Substitutions in a nanobody designed against a bacterial 4Fe-4S ferredoxin

A glutamate on a strand of the target, a bacterial 4Fe-4S ferredoxin, was the most distinctive residue of the site, gathering polar groups from the nanobody beside a patch of valine, threonine and glycine. All structures and outcomes described here were computed, and none was tested experimentally.

Target sequence: MKSGIVYTGEPSAEELSRCPGRPSPGRLERGPVAVIECVQEIPCNPCEYSCPRGAIRVGVPITGLPRLDEEKCTGCGACIPACPGLAIFQVDYNHGDGQALVSFPYEYLPLPREGDEVQATDRGGRVVTGGKVIKVRKPDRNDGTAVVSLAVPREFADQVRSMARLGRCNS

Starting nanobody: QVQLQESGGGLVQPGGSLRLSCAASGSISSMSAVGWYRQAPGKQREPVAISFRSHGTYYAEPVKGRFTISRDNAQNKVYLQMNSLKPEDTAVYYCWLFSAEKLRDSWGQGTQVTVSS

Here is the predicted structure of the unmutated complex.
């Protein structure tokens, strides 16, 4: 079976290696930063103008992959809901003792609440650890995308990109 | 800091069974999750089974229907029953606990499982 976002809906390790929107390991160690995992060359550039610091560039042609200027990025998260492909995240390796904060777009209902314990998932929807919801930023519009910030053990920060849907039995 | 010690690994023929045990130095009933991970040579460590306090149990797709996680809260032990073992299950298996309150996890040292003719 072939791998990659076209076949599985999950970017492969090879596709992620070509991803100019991912920050360097050194930048990840210095505080919150955008992680742009867009790997499909399609006409798209809302991420570029969502950034108040000019840190994201698609350029010309707009089918190019977005590139992150990691030194300009403050980690504000404004780009996360701007991506129609839901491919932008924020990671803060220094959230707390042995903890990381991962922020991700979340379009399922019900939304979690701050303080909830949840199942943290990777890019393929596989459960990889537990997590605690630190913040939920609801969209300004009914059709916008919420952003969930989840605290997880630091060793999972590179894997965690979402959370499992909440069920009726979770209370 | 909770300490974890795995046991029950070994060499087994394809189709055989093993039961892994993990002894915890502290209470497991207060943990948000308990689980087993594995790491095969040259691969990244991956989850196998995770039992959540407030949620259901997660099993990785390759092991569903063959592996069962369970726990004994009175003895602070976590188990992994592994049936119908395949060569692909060969790995070091690690016990894992997670506290959402402390946002901290603990790992065991690992036990080798080898499935070979």
């Amino acid at each position: 079976m072939k791998s990659g976002i076209v076949y599985t809906g999950e970017p492969s390790a090879e596709e992620l290696s070509r991803c100019p929107g991912r920050p360097s390991p050194g930048r990840l160690e210095r505080g919150p930063v955008a992680v742009i995992e867009c790997v499909q060359e399609i006409p798209c550039n809302p991420c570029e103008y969502s950034c108040p610091r000019g840190a994201i560039r698609v350029g010309v042609p707009i089918t190019g992959l977005p590139r992150l200027d990691e030194e300009k990025c403050t980690g504000c998260g404004a780009c996360i809901p701007a991506c129609p492909g839901l491919a932008i995240f924020q990671v803060d390796y220094n959230h707390g003792d042995g903890q990381a904060l991962v922020s991700f777009p979340y379009e399922y209902l019900p939304l979690p609440r701050e303080g909830d314990e949840v199942q943290a998932t990777d890019r393929g929807g596989r459960v990889v650890t537990g997590g605690k919801v630190i913040k939920v930023r609801k969209p300004d519009r009914n059709d916008g995308t919420a952003v969930v910030s989840l605290a997880v053990p630091r060793e999972f920060a590179d894997q965690v990109r979402s959370m499992a849907r909440l069920g009726r039995c979770n209370s | 800091q909770v300490q974890l010690q795995e046991s029950g690994g070994g060499l087994v023929q394809p189709g055989g069974s093993l039961r892994l045990s993990c002894a915890a130095s502290g209470s497991i009933s207060s943990m948000s999750a308990v689980g087993w991970y594995r790491q095969a040579p040259g691969k990244q460590r991956e989850p196998v089974a995770i039992s959540f306090r407030s949620h259901g149990t997660y099993y990785a797709e390759p092991v569903k229907g063959r592996f069962t996680i369970s726990r004994d809260n009175a003895q602070n032990k976590v188990y992994l029953q592994m049936n119908s073992l395949k060569p692909e299950d060969t790995a070091v298996y690690y016990c894992w606990l997670f506290s959402a309150e402390k946002l901290r996890d603990s790992w065991g040292q690992g036990t080798q499982v080898t499935v070979s003719s």

Numbering ran sequentially along each chain, without an antibody scheme. In the starting model, that glutamate, E117, was met by binder S32 in CDR1 and by R53 and H55 in CDR2. Binder F52, W96 and F98 covered the target stretch from V127 to G131, while framework Y37 and W107 reached target F156 and E155. Each mutant carried a substitution in the nanobody and was compared with the parent, the best design at that point.

F52->S removed a CDR2 ring that lay against target Q119, V127, T129 and G130. Predicted affinity was far lower. The mutant could not be placed reliably, probably because serine was too small and polar to cover that surface.

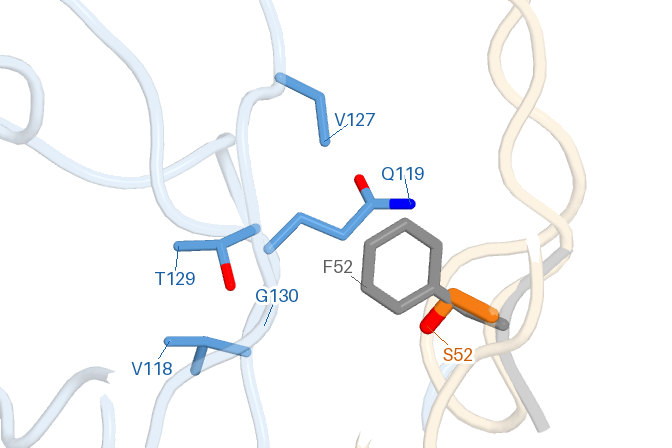
F52->S overlaid on the parent's pose, with the old side chain in gray, the new one in orange and target Q119, V127, T129 and G130 in blue. Here and below, any dashes link polar atoms that lie close in one sampled model; the text goes by what most predictions agree on, which may be fewer bonds.

Y58->F took the hydroxyl from a CDR2 tyrosine resting on target V127. The mutant was inferior by the score. Phenylalanine still touched V127, so the contacts did not explain the decline.

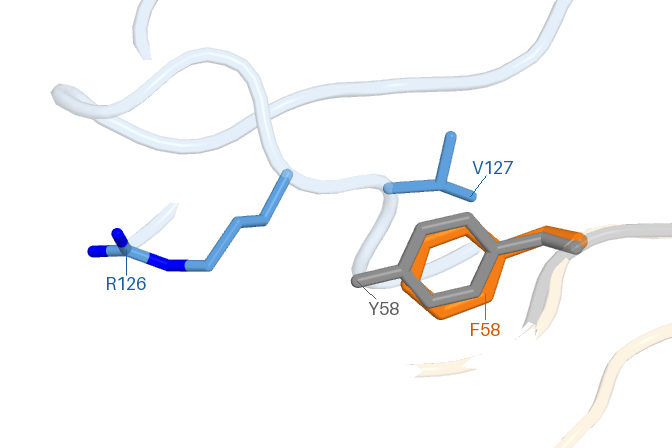
Y58->F beside target R126 and V127.

A100->Y enlarged a CDR3 residue that sat against target E117. The modelled interface deteriorated sharply, and no dependable pose emerged. A phenol ring may have needed more room than this position offered.

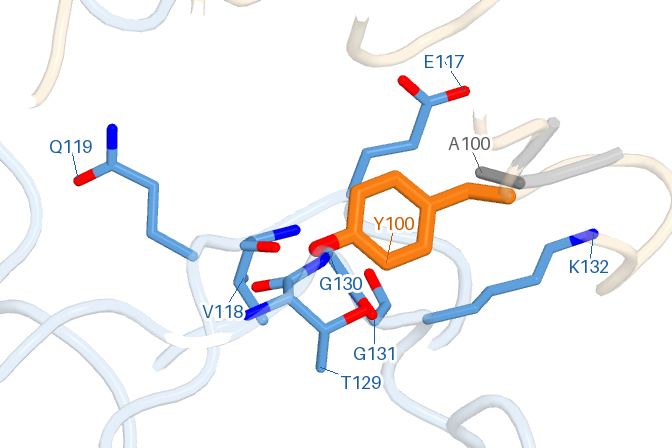
A100->Y overlaid on the parent's pose near target E117, G130, G131 and K132.

G56->R added a long, charged side chain to a CDR2 glycine that only grazed target Q119. This was predicted to weaken binding greatly. The complex was left uncertain, but the loop may have relied on the small size or backbone freedom of glycine.

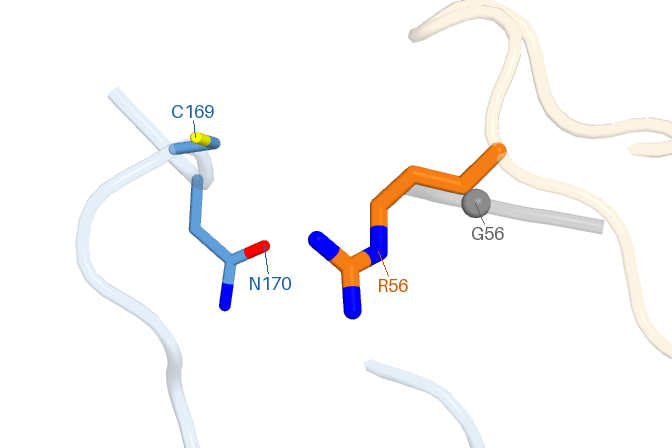
G56->R overlaid on the parent's pose near target C169 and N170.

Y58->P replaced the tyrosine on target V127 with a compact, rigid residue. The modelled interface improved, and this mutant became the parent. P58 touched target Q119 as well as V127, and binder R104 gained a salt bridge to target D97. Since phenylalanine also lacked the hydroxyl yet fared worse, the benefit plausibly came from proline's shape or its restraint of the backbone.

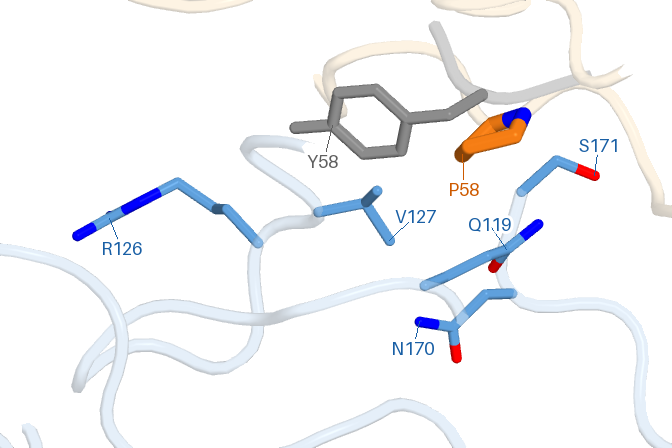
Y58->P with target Q119, R126 and V127.

L103->R put a charge on a CDR3 residue nestled against target Q99, K132 and A151. By the score, the mutant was far inferior. It had no trustworthy pose, perhaps because arginine was too long and brought positive charge close to K132.

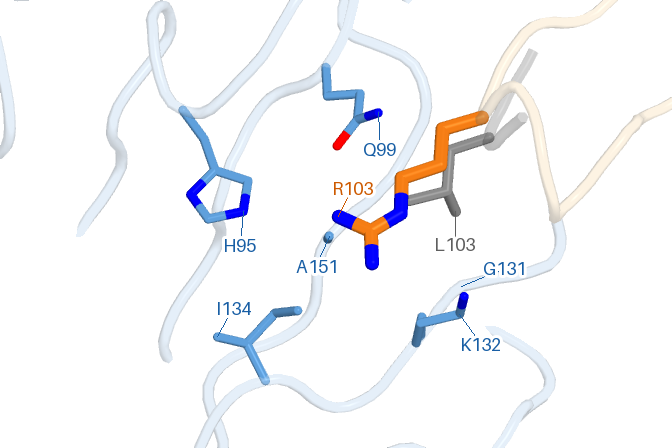
L103->R overlaid on the parent's pose among target Q99, K132 and A151.

R104->H altered the CDR3 arginine that paired with target D97. Predicted affinity fell steeply, and the nanobody's placement became unclear. Histidine, shorter and mostly neutral, probably could not sustain that pairing, although an effect on loop shape was also possible.

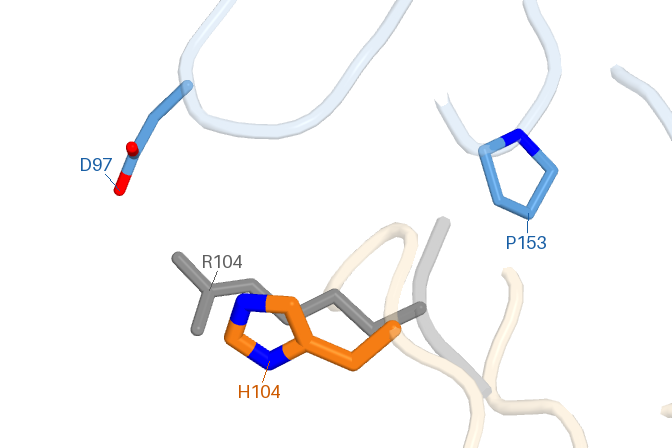
R104->H overlaid on the parent's pose near target D97 and P153.

I50->V trimmed a carbon from a CDR2 residue in marginal contact with target V127, V128 and T129. The modelled interface deteriorated severely, leaving no reliable arrangement. Such light contacts did not account for the loss; isoleucine may have supported neighbouring binder side chains.

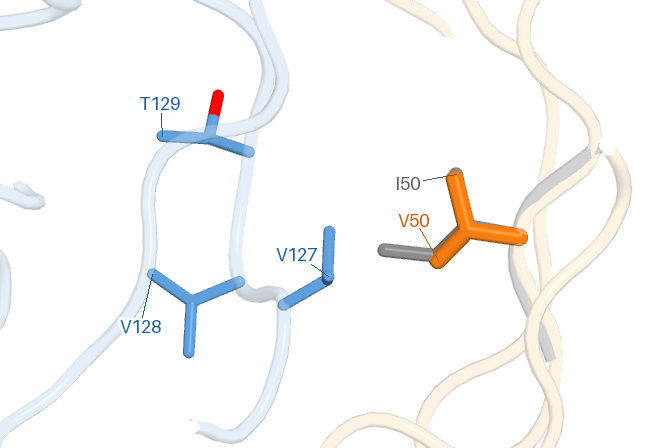
I50->V overlaid on the parent's pose beside target V127, V128 and T129.

F98->N exchanged the CDR3 ring lying on target G130 and P153 for a small amide. The substitution was predicted to weaken binding markedly, and the pose was unresolved. Glycine leaves backbone exposed and proline offers a nonpolar ring, a combination that likely suited an aromatic face better than asparagine.

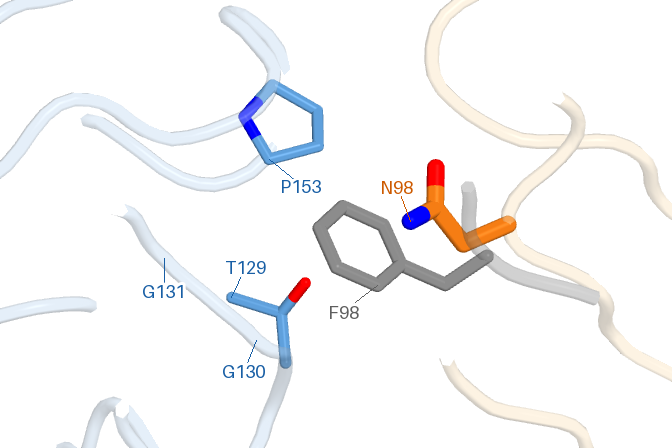
F98->N overlaid on the parent's pose at target G130, G131 and P153.

L103->V shortened the leucine against target Q99, K132 and A151 while keeping it nonpolar. Predicted affinity was higher, and the mutant, now carrying P58 and V103, became the parent. Valine retained those neighbours and added target V152. Taken with the arginine result, this suggested that a compact hydrophobic residue let CDR3 settle closer to the target's strands.

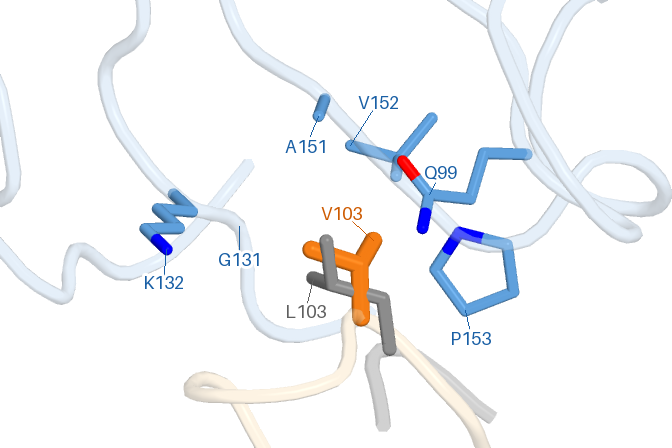
L103->V among target Q99, K132, A151 and V152.

S32->L replaced the CDR1 serine that hydrogen-bonded to target E117. The result was far inferior by the score, with no convincing pose. Leucine could not supply the hydroxyl and probably crowded the carboxylate with nonpolar bulk.

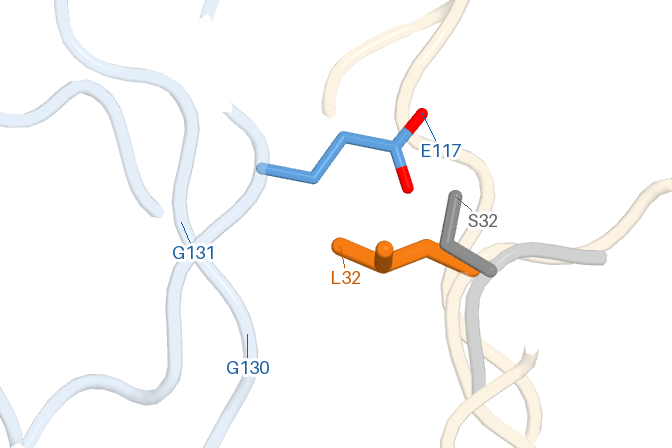
S32->L overlaid on the parent's pose near target E117, G130 and G131.

D105->K reversed the charge of a CDR3 aspartate that touched target P153 and lay near the similarly charged E155. Predicted affinity was much lower, and the binding geometry was uncertain. Charge alone should have favored lysine, so its length or its effect on a loop already holding K102 and R104 may have outweighed any attraction.

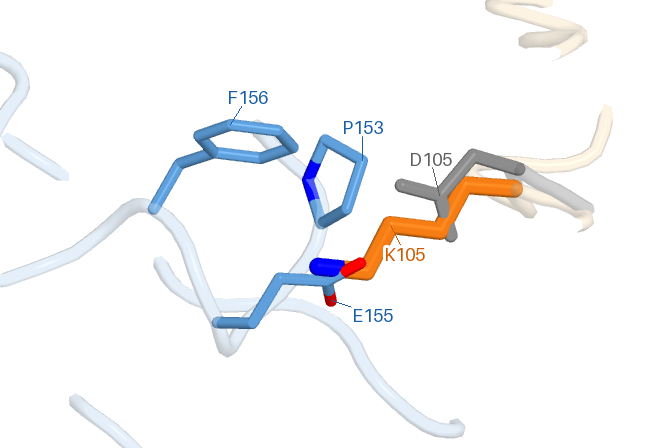
D105->K overlaid on the parent's pose near target P153, E155 and F156.

R53->Y changed the CDR2 arginine that formed a salt bridge with target E117. This was predicted to weaken binding. Tyrosine found no consistent partner on the target, although binder H55 now leaned against E117. Loss of the charge pair was the likely cost.

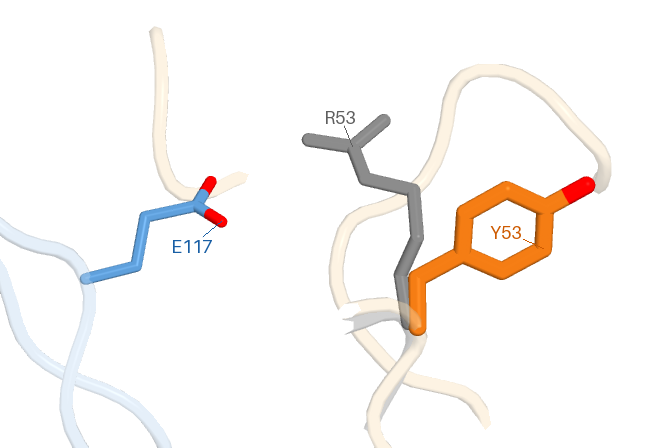
R53->Y beside target E117.

F52->L substituted a branched aliphatic group for the ring spanning target Q119, V127, T129 and G130. The modelled interface deteriorated greatly, and the mutant had no well-defined placement. Hydrophobicity alone was apparently insufficient without the ring's breadth and flatness.

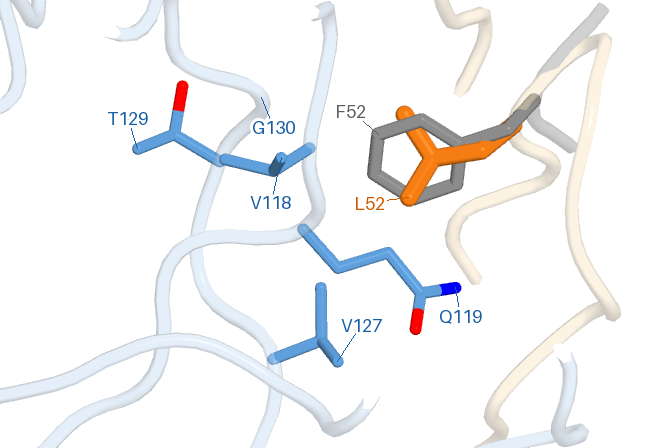
F52->L with target Q119, V127, T129 and G130.

F52->S was made again, now in the parent carrying P58 and V103, where the ring covered the same patch. Once more, predicted affinity was far lower. This time a pose was obtained, in which serine only brushed target E117 and Q119. Binder S32 gained packing against E117, but R53 lost its salt bridge, and binder P47 and W107 lost their packing on target V128 and F156, respectively. The ring therefore seemed to help seat the whole nanobody.

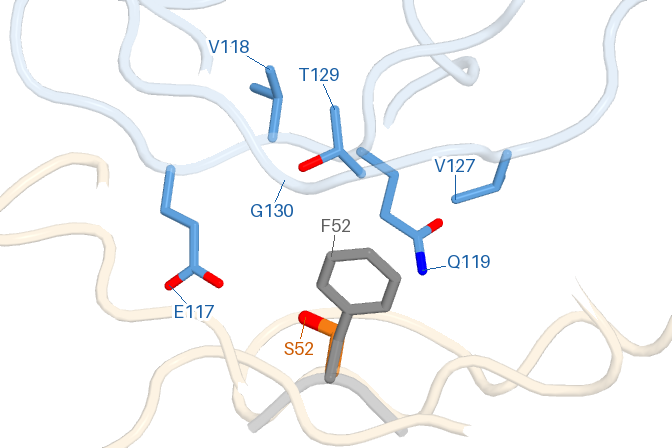
F52->S with target E117, Q119, V127, T129 and G130.

D105->Q put a neutral amide in place of the aspartate next to target P153 and E155. Predicted affinity was essentially unchanged, and the parent was retained. Glutamine stayed on P153 and hydrogen-bonded to E155. Binder R45 also formed a salt bridge with E155, F98 reached target G131, and binder E101 made a backbone hydrogen bond with target K132, while F52 lost contact with target T129. That loss, or the cost of removing water from polar groups, may have offset the gains.

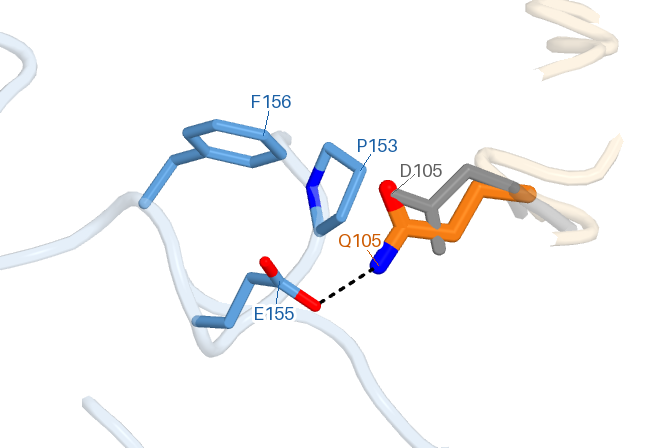
D105->Q near target P153, E155 and F156.

A100->V modestly enlarged the alanine against target E117. The mutant was about level by the score and was not carried forward. Valine touched target K132 as well as E117, and binder F52 reached E117, but the R53 salt bridge disappeared. The position apparently accommodated valine, unlike tyrosine, with added packing traded for a charge pair.

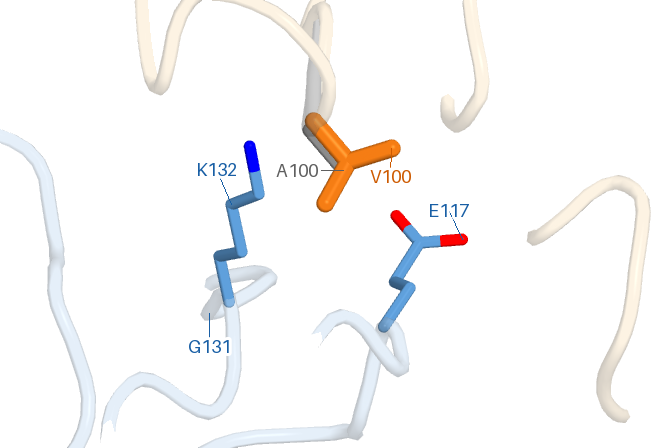
A100->V with target E117, G131 and K132.

The best design overall was Y58->P + L103->V, each substitution having improved on its own parent. It was far superior to the starting nanobody by the score, and its interface was predicted with confidence.

Final nanobody: QVQLQESGGGLVQPGGSLRLSCAASGSISSMSAVGWYRQAPGKQREPVAISFRSHGTPYAEPVKGRFTISRDNAQNKVYLQMNSLKPEDTAVYYCWLFSAEKVRDSWGQGTQVTVSS

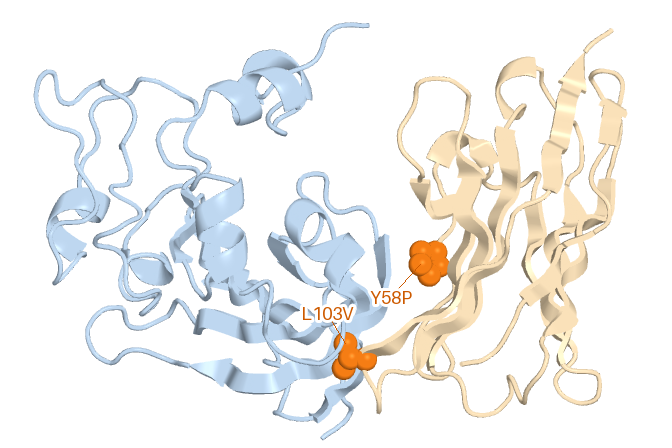
The final complex, with the target in pale blue, the nanobody in pale orange and the side chains from Y58->P + L103->V as orange spheres.

The predictions favored a binder that laid aromatic rings over the target's small residues, with F52 across Q119, V127, T129 and G130 and F98 on G130 and P153. Target E117 was best served by a small hydrogen-bond donor at binder position 32 and a positive charge at 53, with alanine or valine at 100. Proline was preferred at 58, against target V127, and compact, nonpolar valine at 103, against target Q99, K132, A151 and V152. Binder Y37, H55, W96 and W107 also lined the interface but were never varied.

The predictions disfavored removing the rings at 52 and 98, adding large side chains at 32, 56 or 100, and placing long cations at 103 or 105, where position 105 accepted aspartate or glutamine about equally. They also favored keeping I50 and R104, although neither was among the final design's main contacts. On this target, a lightly touching residue was not necessarily free to change, and extra polar contacts did not necessarily raise predicted affinity.